# Mutating a nanobody against a bacterial DUF2795 domain-containing protein

Target: MATVNPIQVQKFLSGMDYPASKEEIVTHAQSQGADDKVMQTLQQLPDESFQTPADVSQAIGRIE

Starting nanobody (numbered sequentially, like the target): QVQLQESGGGLVQTGGSLRLSCKASGRTSPINAIAWSRQAPGKQREFVASINLNTGSPYYSGSVKGRFTVSRDNAKETVYLQMNDLKPEDSAVYYCAALGSRDGEPPKRFRFYWGRGTQVTVSS

Computed backbone of the complex, before any changes:
């Protein structure tokens, strides 16, 4: 199973306001056409508010 | 400005079903996605399900996958959440949220609009 990387994920989060909750991140990515693999990765984020795109990328890195 | 109205909440027994509706109104275009979230007492709000309004593609959290179904009615801009096999842990206030584009010059920006919530209570 191919894993997604944070750079790939960030393309689906363009235009998003921060801070953002996990649910806002997931919904934004869905609206931008993210595939199931990206969506599954985002669903594994901790239920917290993310202050910056870098915080999201760091959290994604911890999942793998 | 987007106005969201949830309906369909109520009291149901374990194993029962409810269908929630989220109707978006106002002159907002485009709305790119609608999501359902829920918040139980003493917990943070959590993602339940979403639907991409451009493609119709749904996505579900692991806790509800296989039991809940999100769908849309394109003609009326209404999104539904069919909740089956309800459990006491599904009890929460359920919110719908719309992801809409903000008007203005580039770069394109997006904003979430949240409804007021509808209570779902699942009794044992």

Every structure and binding outcome here was computed rather than measured.

## Ser50→Thr

With Ser50→Thr in CDR2, predicted binding held steady. Serine had only grazed target Thr27 and Gln30, while threonine, one methyl group larger, rested against Gln30. Elsewhere, binder Ser37 lost its hydrogen bond to target Glu23. The starting design remained the running best.

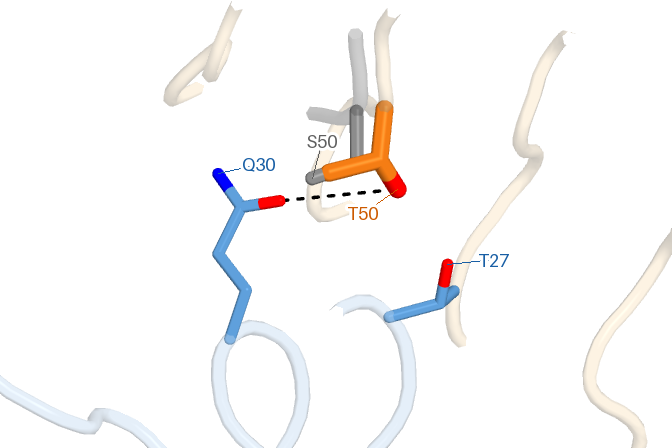
Ser50→Thr beside target Thr27 and Gln30, with the old side chain gray, the new one orange and target residues blue. The close-ups each come from a single predicted structure, whose polar contacts are dashed; the text follows the consensus of the predictions, so the two can differ.

## Ser50→Ala, Tyr59→Phe and Leu99→Ala

Given these three mutations, the binder was expected to bind no differently. In CDR2, Ala50 met target Gln30, and Phe59 added Asp36 and Gln40 to tyrosine's contacts with target Met39 and Gln43. In CDR3, shortening Leu99 traded packing on target His28 for a faint touch on Thr27. Gains and losses may have cancelled, and nothing was kept.

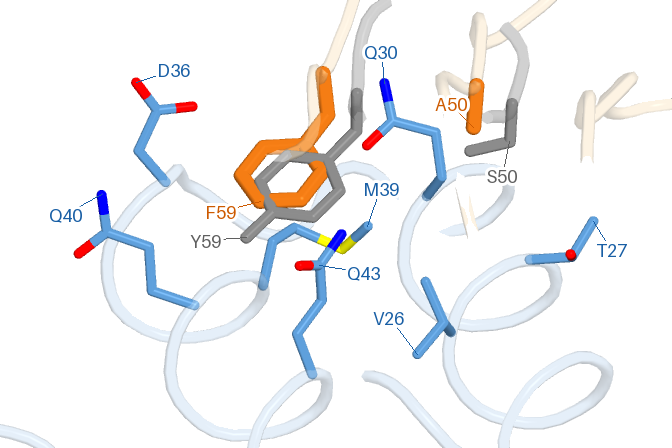
Tyr59→Phe and Ser50→Ala with target Val26, Thr27, Gln30, Asp36, Met39, Gln40 and Gln43.

## Ser50→Arg, Leu99→Phe and Phe110→Trp

This set left the modelled hold looser than the running best's, and was dropped. Leu99 and Phe110, both in CDR3, had leaned on target His28, with Phe110 also touching Gly15. The mutant could not be placed reliably. All three side chains grew, so crowding was a plausible cause.

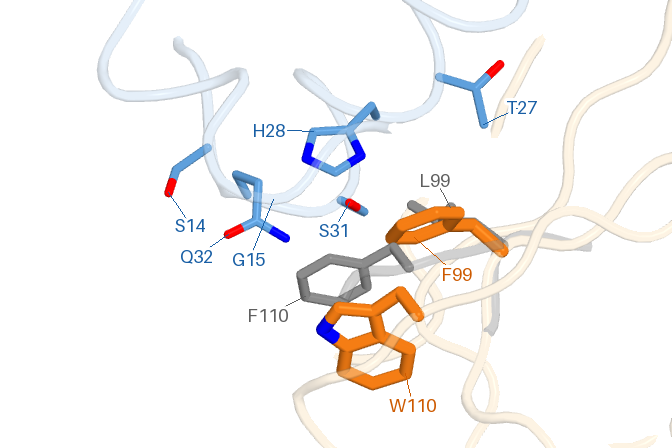
Phe110→Trp and Leu99→Phe laid onto the earlier design's pose, near target Gly15, Thr27 and His28.

## Ser101→Glu

In the predictions, Ser101→Glu appeared to boost binding, and the mutant became the running best. Neither residue at this CDR3 position touched the target consistently, so the contacts did not explain the gain.

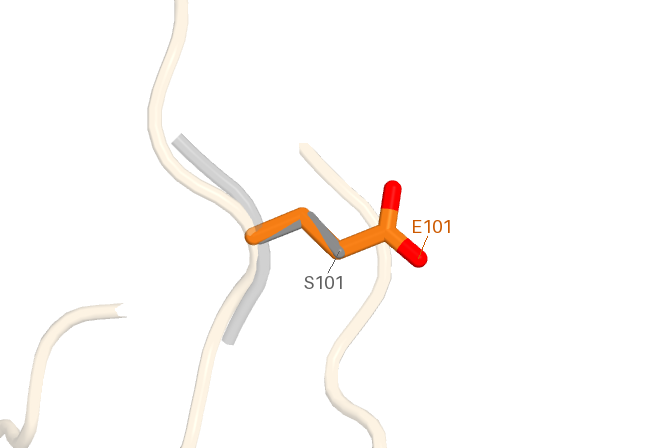
Ser101→Glu, with no target residue near enough to draw.

## Ala35→Tyr, Ser50→Asp and Phe110→Tyr

With these mutations, computed binding weakened, and they were discarded. No dependable binding arrangement emerged. Ala35 in CDR1 had sat against target Thr27, where a ring may not have fitted. Asp50 also brought a charge to the interface, and Tyr110 added a hydroxyl to the ring that had met target Gly15 and His28. Any of these could have been responsible.

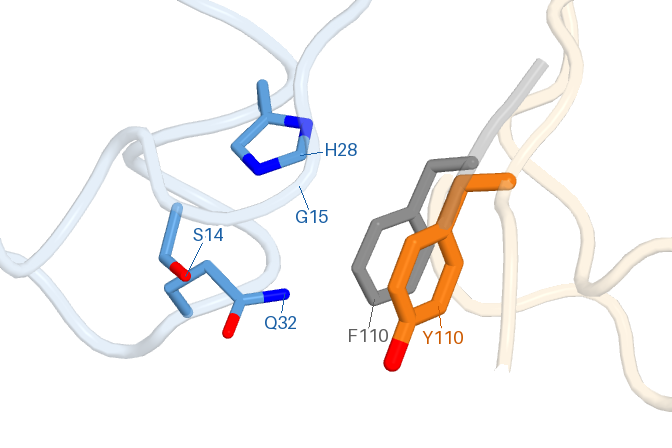
Phe110→Tyr laid onto the earlier design's pose, with target Ser14, Gly15, His28 and Gln32.

## Asn52→Leu, Tyr59→Trp and Arg109→Ile

Carrying this trio, the binder was predicted to bind much as before, so the running best stood. In CDR2, Leu52 replaced asparagine's hydrogen bonds to target Gln30 and Ser31 with packing, and Trp59 spread across target Asp36, Met39, Gln40 and Gln43. Binder Ala33 lost touch with target Ser31. In CDR3, Ile109 still touched target Asp17 but could not keep arginine's salt bridge. Binder Arg111 formed one instead, perhaps compensating.

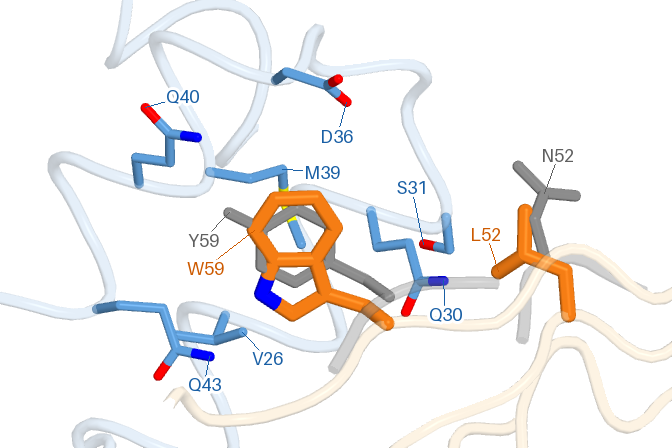
Tyr59→Trp and Asn52→Leu with target residues including Gln30, Ser31, Asp36, Met39, Gln40 and Gln43.

## Ser50→Arg, Pro58→Arg and Phe112→Trp

These mutations left the predicted hold far looser, and were rejected. In CDR2, Ser50 and Pro58 had only brushed the target near Gln30, while Phe112 in CDR3 had lain against target Glu24 and Thr27. The mutant's position was too uncertain to read contacts from. Arg50 had now appeared in two weaker mutants, though never alone.

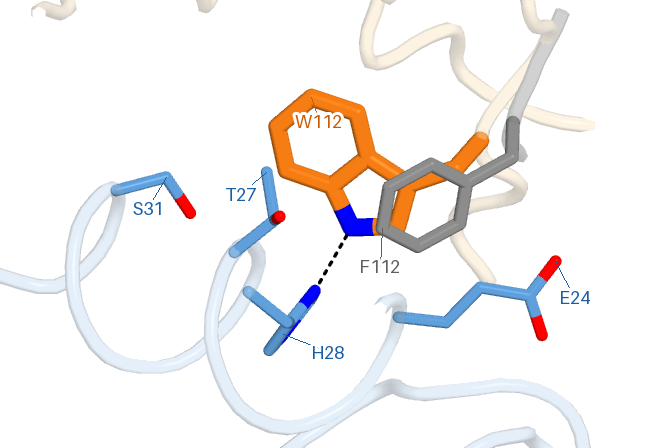
Phe112→Trp with target Glu24, Thr27, His28 and Ser31.

## Ala33→Tyr, Phe110→Thr and Phe112→Tyr

By the calculations, this combination appeared to compromise binding, and it was set aside. It enlarged CDR1's Ala33 next to target Ser31, removed the ring from Gly15 and His28, and added a hydroxyl near Glu24 and Thr27. Without a trustworthy model of the complex, these effects could not be separated.

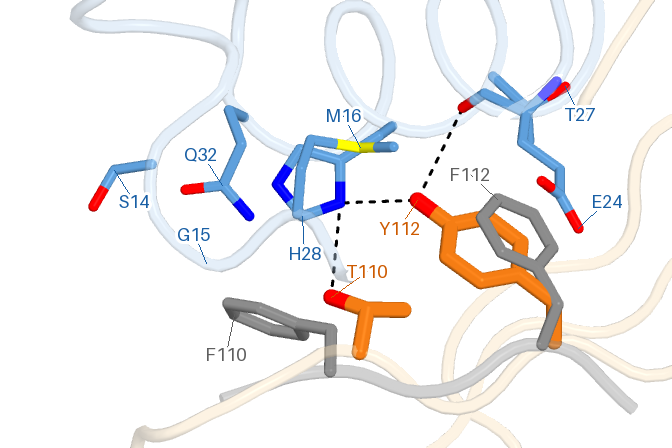
Phe110→Thr and Phe112→Tyr with target residues including Gly15, Glu24, Thr27 and His28.

## Phe110→Thr

With Phe110→Thr alone, predicted binding weakened, and phenylalanine stayed. It had packed against target Gly15 and His28 and shared a backbone hydrogen bond with Gly15. The mutant found no convincing placement. A short, branched side chain probably could not cover the same surface, and this could have been enough to account for the previous result.

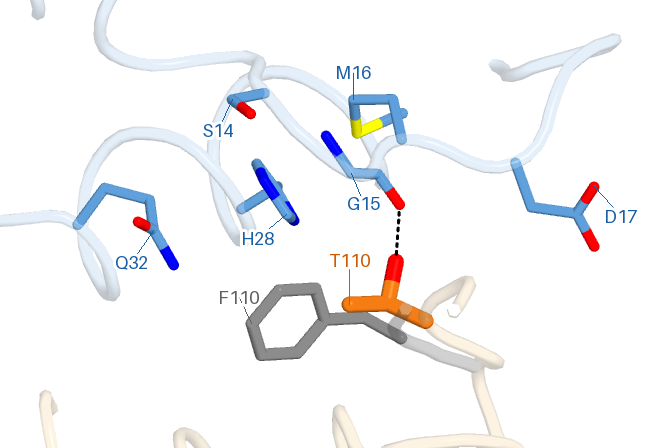
Phe110→Thr with target Ser14, Gly15, Met16, Asp17, His28 and Gln32.

## Tyr59→Phe, Leu99→Val and Asp103→Pro

Given these mutations, the binder was expected to bind better, and all three entered the running best. Phe59 gave up target Gln30 but covered Asp36, Met39, Gln40 and Gln43, a patch that may suit a plain ring. Val99 switched from target His28 to Thr27. Position 103 in CDR3 had no lasting contact before or after, though proline may have stiffened the loop.

Binder Ala33 and Ser50 gained packing on target Gln30, and binder Arg45 gained a backbone hydrogen bond to target Asp47. Binder Asn52 and Phe110 each lost a backbone hydrogen bond, and Arg102 lost its salt bridge to target Asp17. No single mutation could be credited.

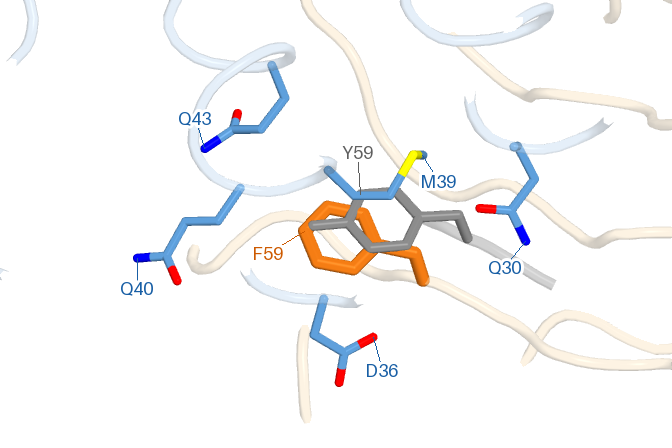
Tyr59→Phe with target Gln30, Asp36, Met39, Gln40 and Gln43.

## Phe110→Asn

Phe110→Asn left the computed hold looser and was not kept. Asparagine still touched target His28 and made hydrogen bonds to the backbone of Gly15 and Asp17. However, packing on Gly15 disappeared, as did binder Arg45's bond to target Asp47. Polar bonds, which compete with water, apparently could not replace the ring.

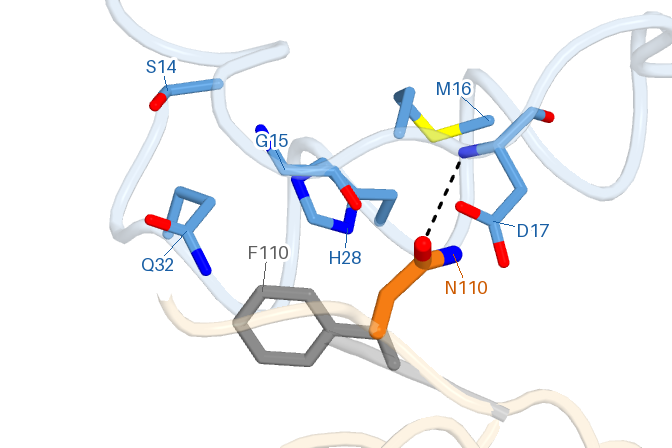
Phe110→Asn with target Ser14, Gly15, Met16, Asp17, His28 and Gln32.

## Pro58→Thr, Glu105→Tyr and Phe112→Thr

In the modelling, this set appeared neutral, leaving the running best unchanged. Position 58 still only skimmed target Gln30 and Asp36, and position 105 in CDR3 made no stable contact. Phe112 had touched target Met16, Glu24 and His28, whereas threonine kept only Glu24.

Possibly offsetting this, binder Val99 reached target Ser31, Arg102 regained its salt bridge to target Asp17, and Phe110 regained its backbone bond to target Gly15. In the framework, Ser37 and Arg45 lost their polar links to target Glu23, and Arg45 also lost target Asp47.

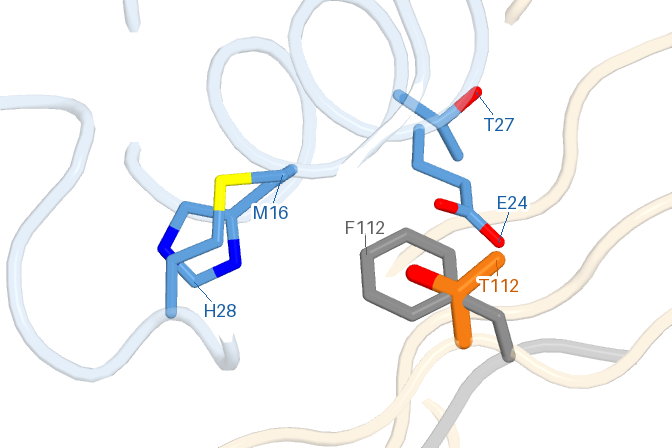
Phe112→Thr with target Met16, Glu24, Thr27 and His28.

## Pro30→Ser, Asn32→Trp, Leu53→Thr and Phe112→Thr

With these four mutations, predicted binding improved, and all were carried forward. In CDR1, Asn32 had scarcely reached target Ser31, but tryptophan's broad ring lay against both Ser31 and Gln32. Binder positions 30 and 53 had no consistent contact either way. Thr112 again kept only target Glu24, with the same gains and losses elsewhere as in the previous mutant. That made Trp32 the likeliest contributor, although it was never tested alone.

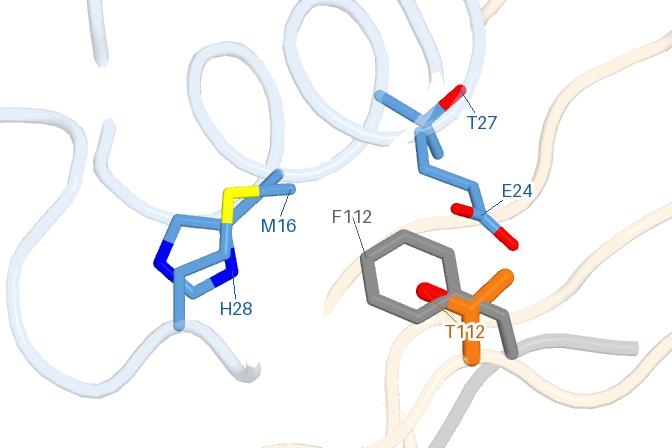
Phe112→Thr alongside target Met16, Glu24, Thr27 and His28.

## Pro58→Thr and Gly100→Ala

Given this pair, the binder was predicted to bind better, making it the new running best. Thr58, like proline, just grazed target Gln30 and Asp36, and neither residue at 100 held a target contact. The contacts offered no explanation, though replacing a flexible glycine may have steadied CDR3.

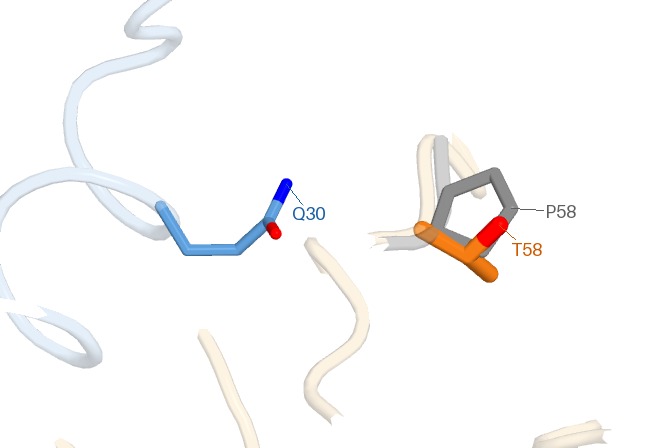
Pro58→Thr beside target Gln30.

## Ala33→Ile, Asn52→Gly and Lys108→Gln

These mutations left the modelled hold much looser, with no reliable placement, and were dropped. Ala33 had nestled against target Gln30 and Ser31, Asn52 had hydrogen-bonded to their backbone, and Lys108 in CDR3 had only brushed target Gly15. Isoleucine may have been too bulky, and glycine offered neither asparagine's side-chain bonds nor the packing leucine had supplied earlier.

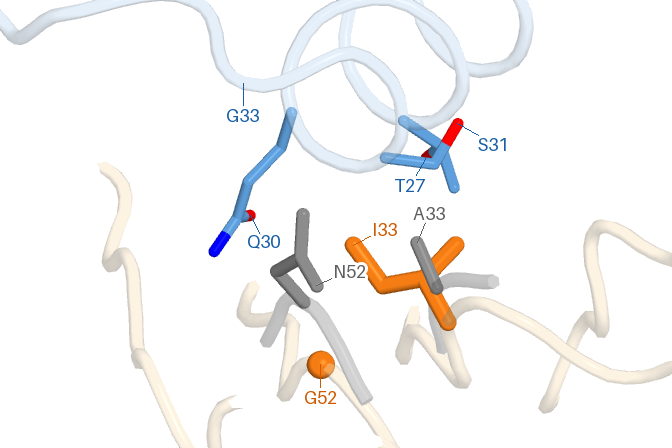
Ala33→Ile and Asn52→Gly with target Thr27, Gln30, Ser31 and Gly33.

## Ser50→His and Ile51→Val

In the predictions, this CDR2 pair appeared to compromise binding severely, and it was rejected. His50 kept serine's hydrogen bond and packing with target Gln30 and also reached Met39. Val51 lost isoleucine's faint touch on Gln30, and binder Ala33 lost that contact too. Such modest shifts hardly explained so large a drop, but histidine may have strained a site where only small residues had been tolerated.

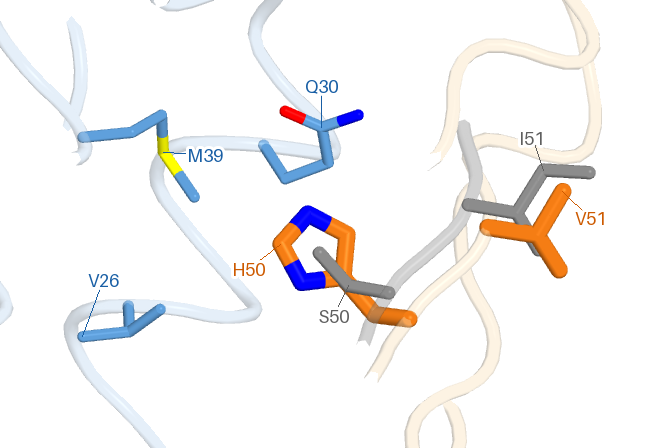
Ser50→His and Ile51→Val with target Val26, Gln30 and Met39.

## The overall best design

The best design came from the Pro58→Thr and Gly100→Ala mutant. It also carried Pro30→Ser, Asn32→Trp, Leu53→Thr, Tyr59→Phe, Leu99→Val, Ser101→Glu, Asp103→Pro and Phe112→Thr. It was predicted to bind far better than the start, with a confidently modelled interface.

Final sequence: QVQLQESGGGLVQTGGSLRLSCKASGRTSSIWAIAWSRQAPGKQREFVASINTNTGSTFYSGSVKGRFTVSRDNAKETVYLQMNDLKPEDSAVYYCAAVAERPGEPPKRFRTYWGRGTQVTVSS

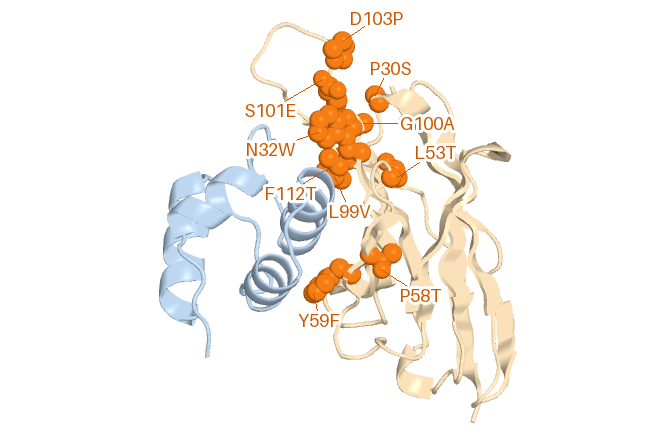
The whole final complex, with the target pale blue, the binder pale orange and side chains that differ from the start as orange spheres.

## What this target wants from a binder

The predictions most clearly favored phenylalanine at binder position 110, against target Gly15, His28 and Gln32. Threonine and asparagine each weakened predicted binding alone, and larger rings appeared only in weaker mutants.

Along target Thr27, Gln30 and Ser31, they favored small side chains at binder positions 33, 35 and 50, a modest aliphatic one such as valine at 99, and a residue at 52 able to hydrogen-bond or pack. Aromatic rings suited the flanks: binder Trp32 on target Ser31 and Gln32, and binder Phe59 on target Met39, Gln40 and Gln43. Threonine sufficed at 112, beside target Glu24. Framework Arg45, Glu46, Phe47 and Trp114 completed the interface at target Glu23, Glu24, Val26 and Gln43.

The predictions argued against replacing Phe110 and, more tentatively because the mutations came in groups, against bulk at 33, 35 or 99, bulk or charge at 50, glycine at 52 and larger rings at 112. They also favored Glu101, a reminder that residues without steady target contact can matter.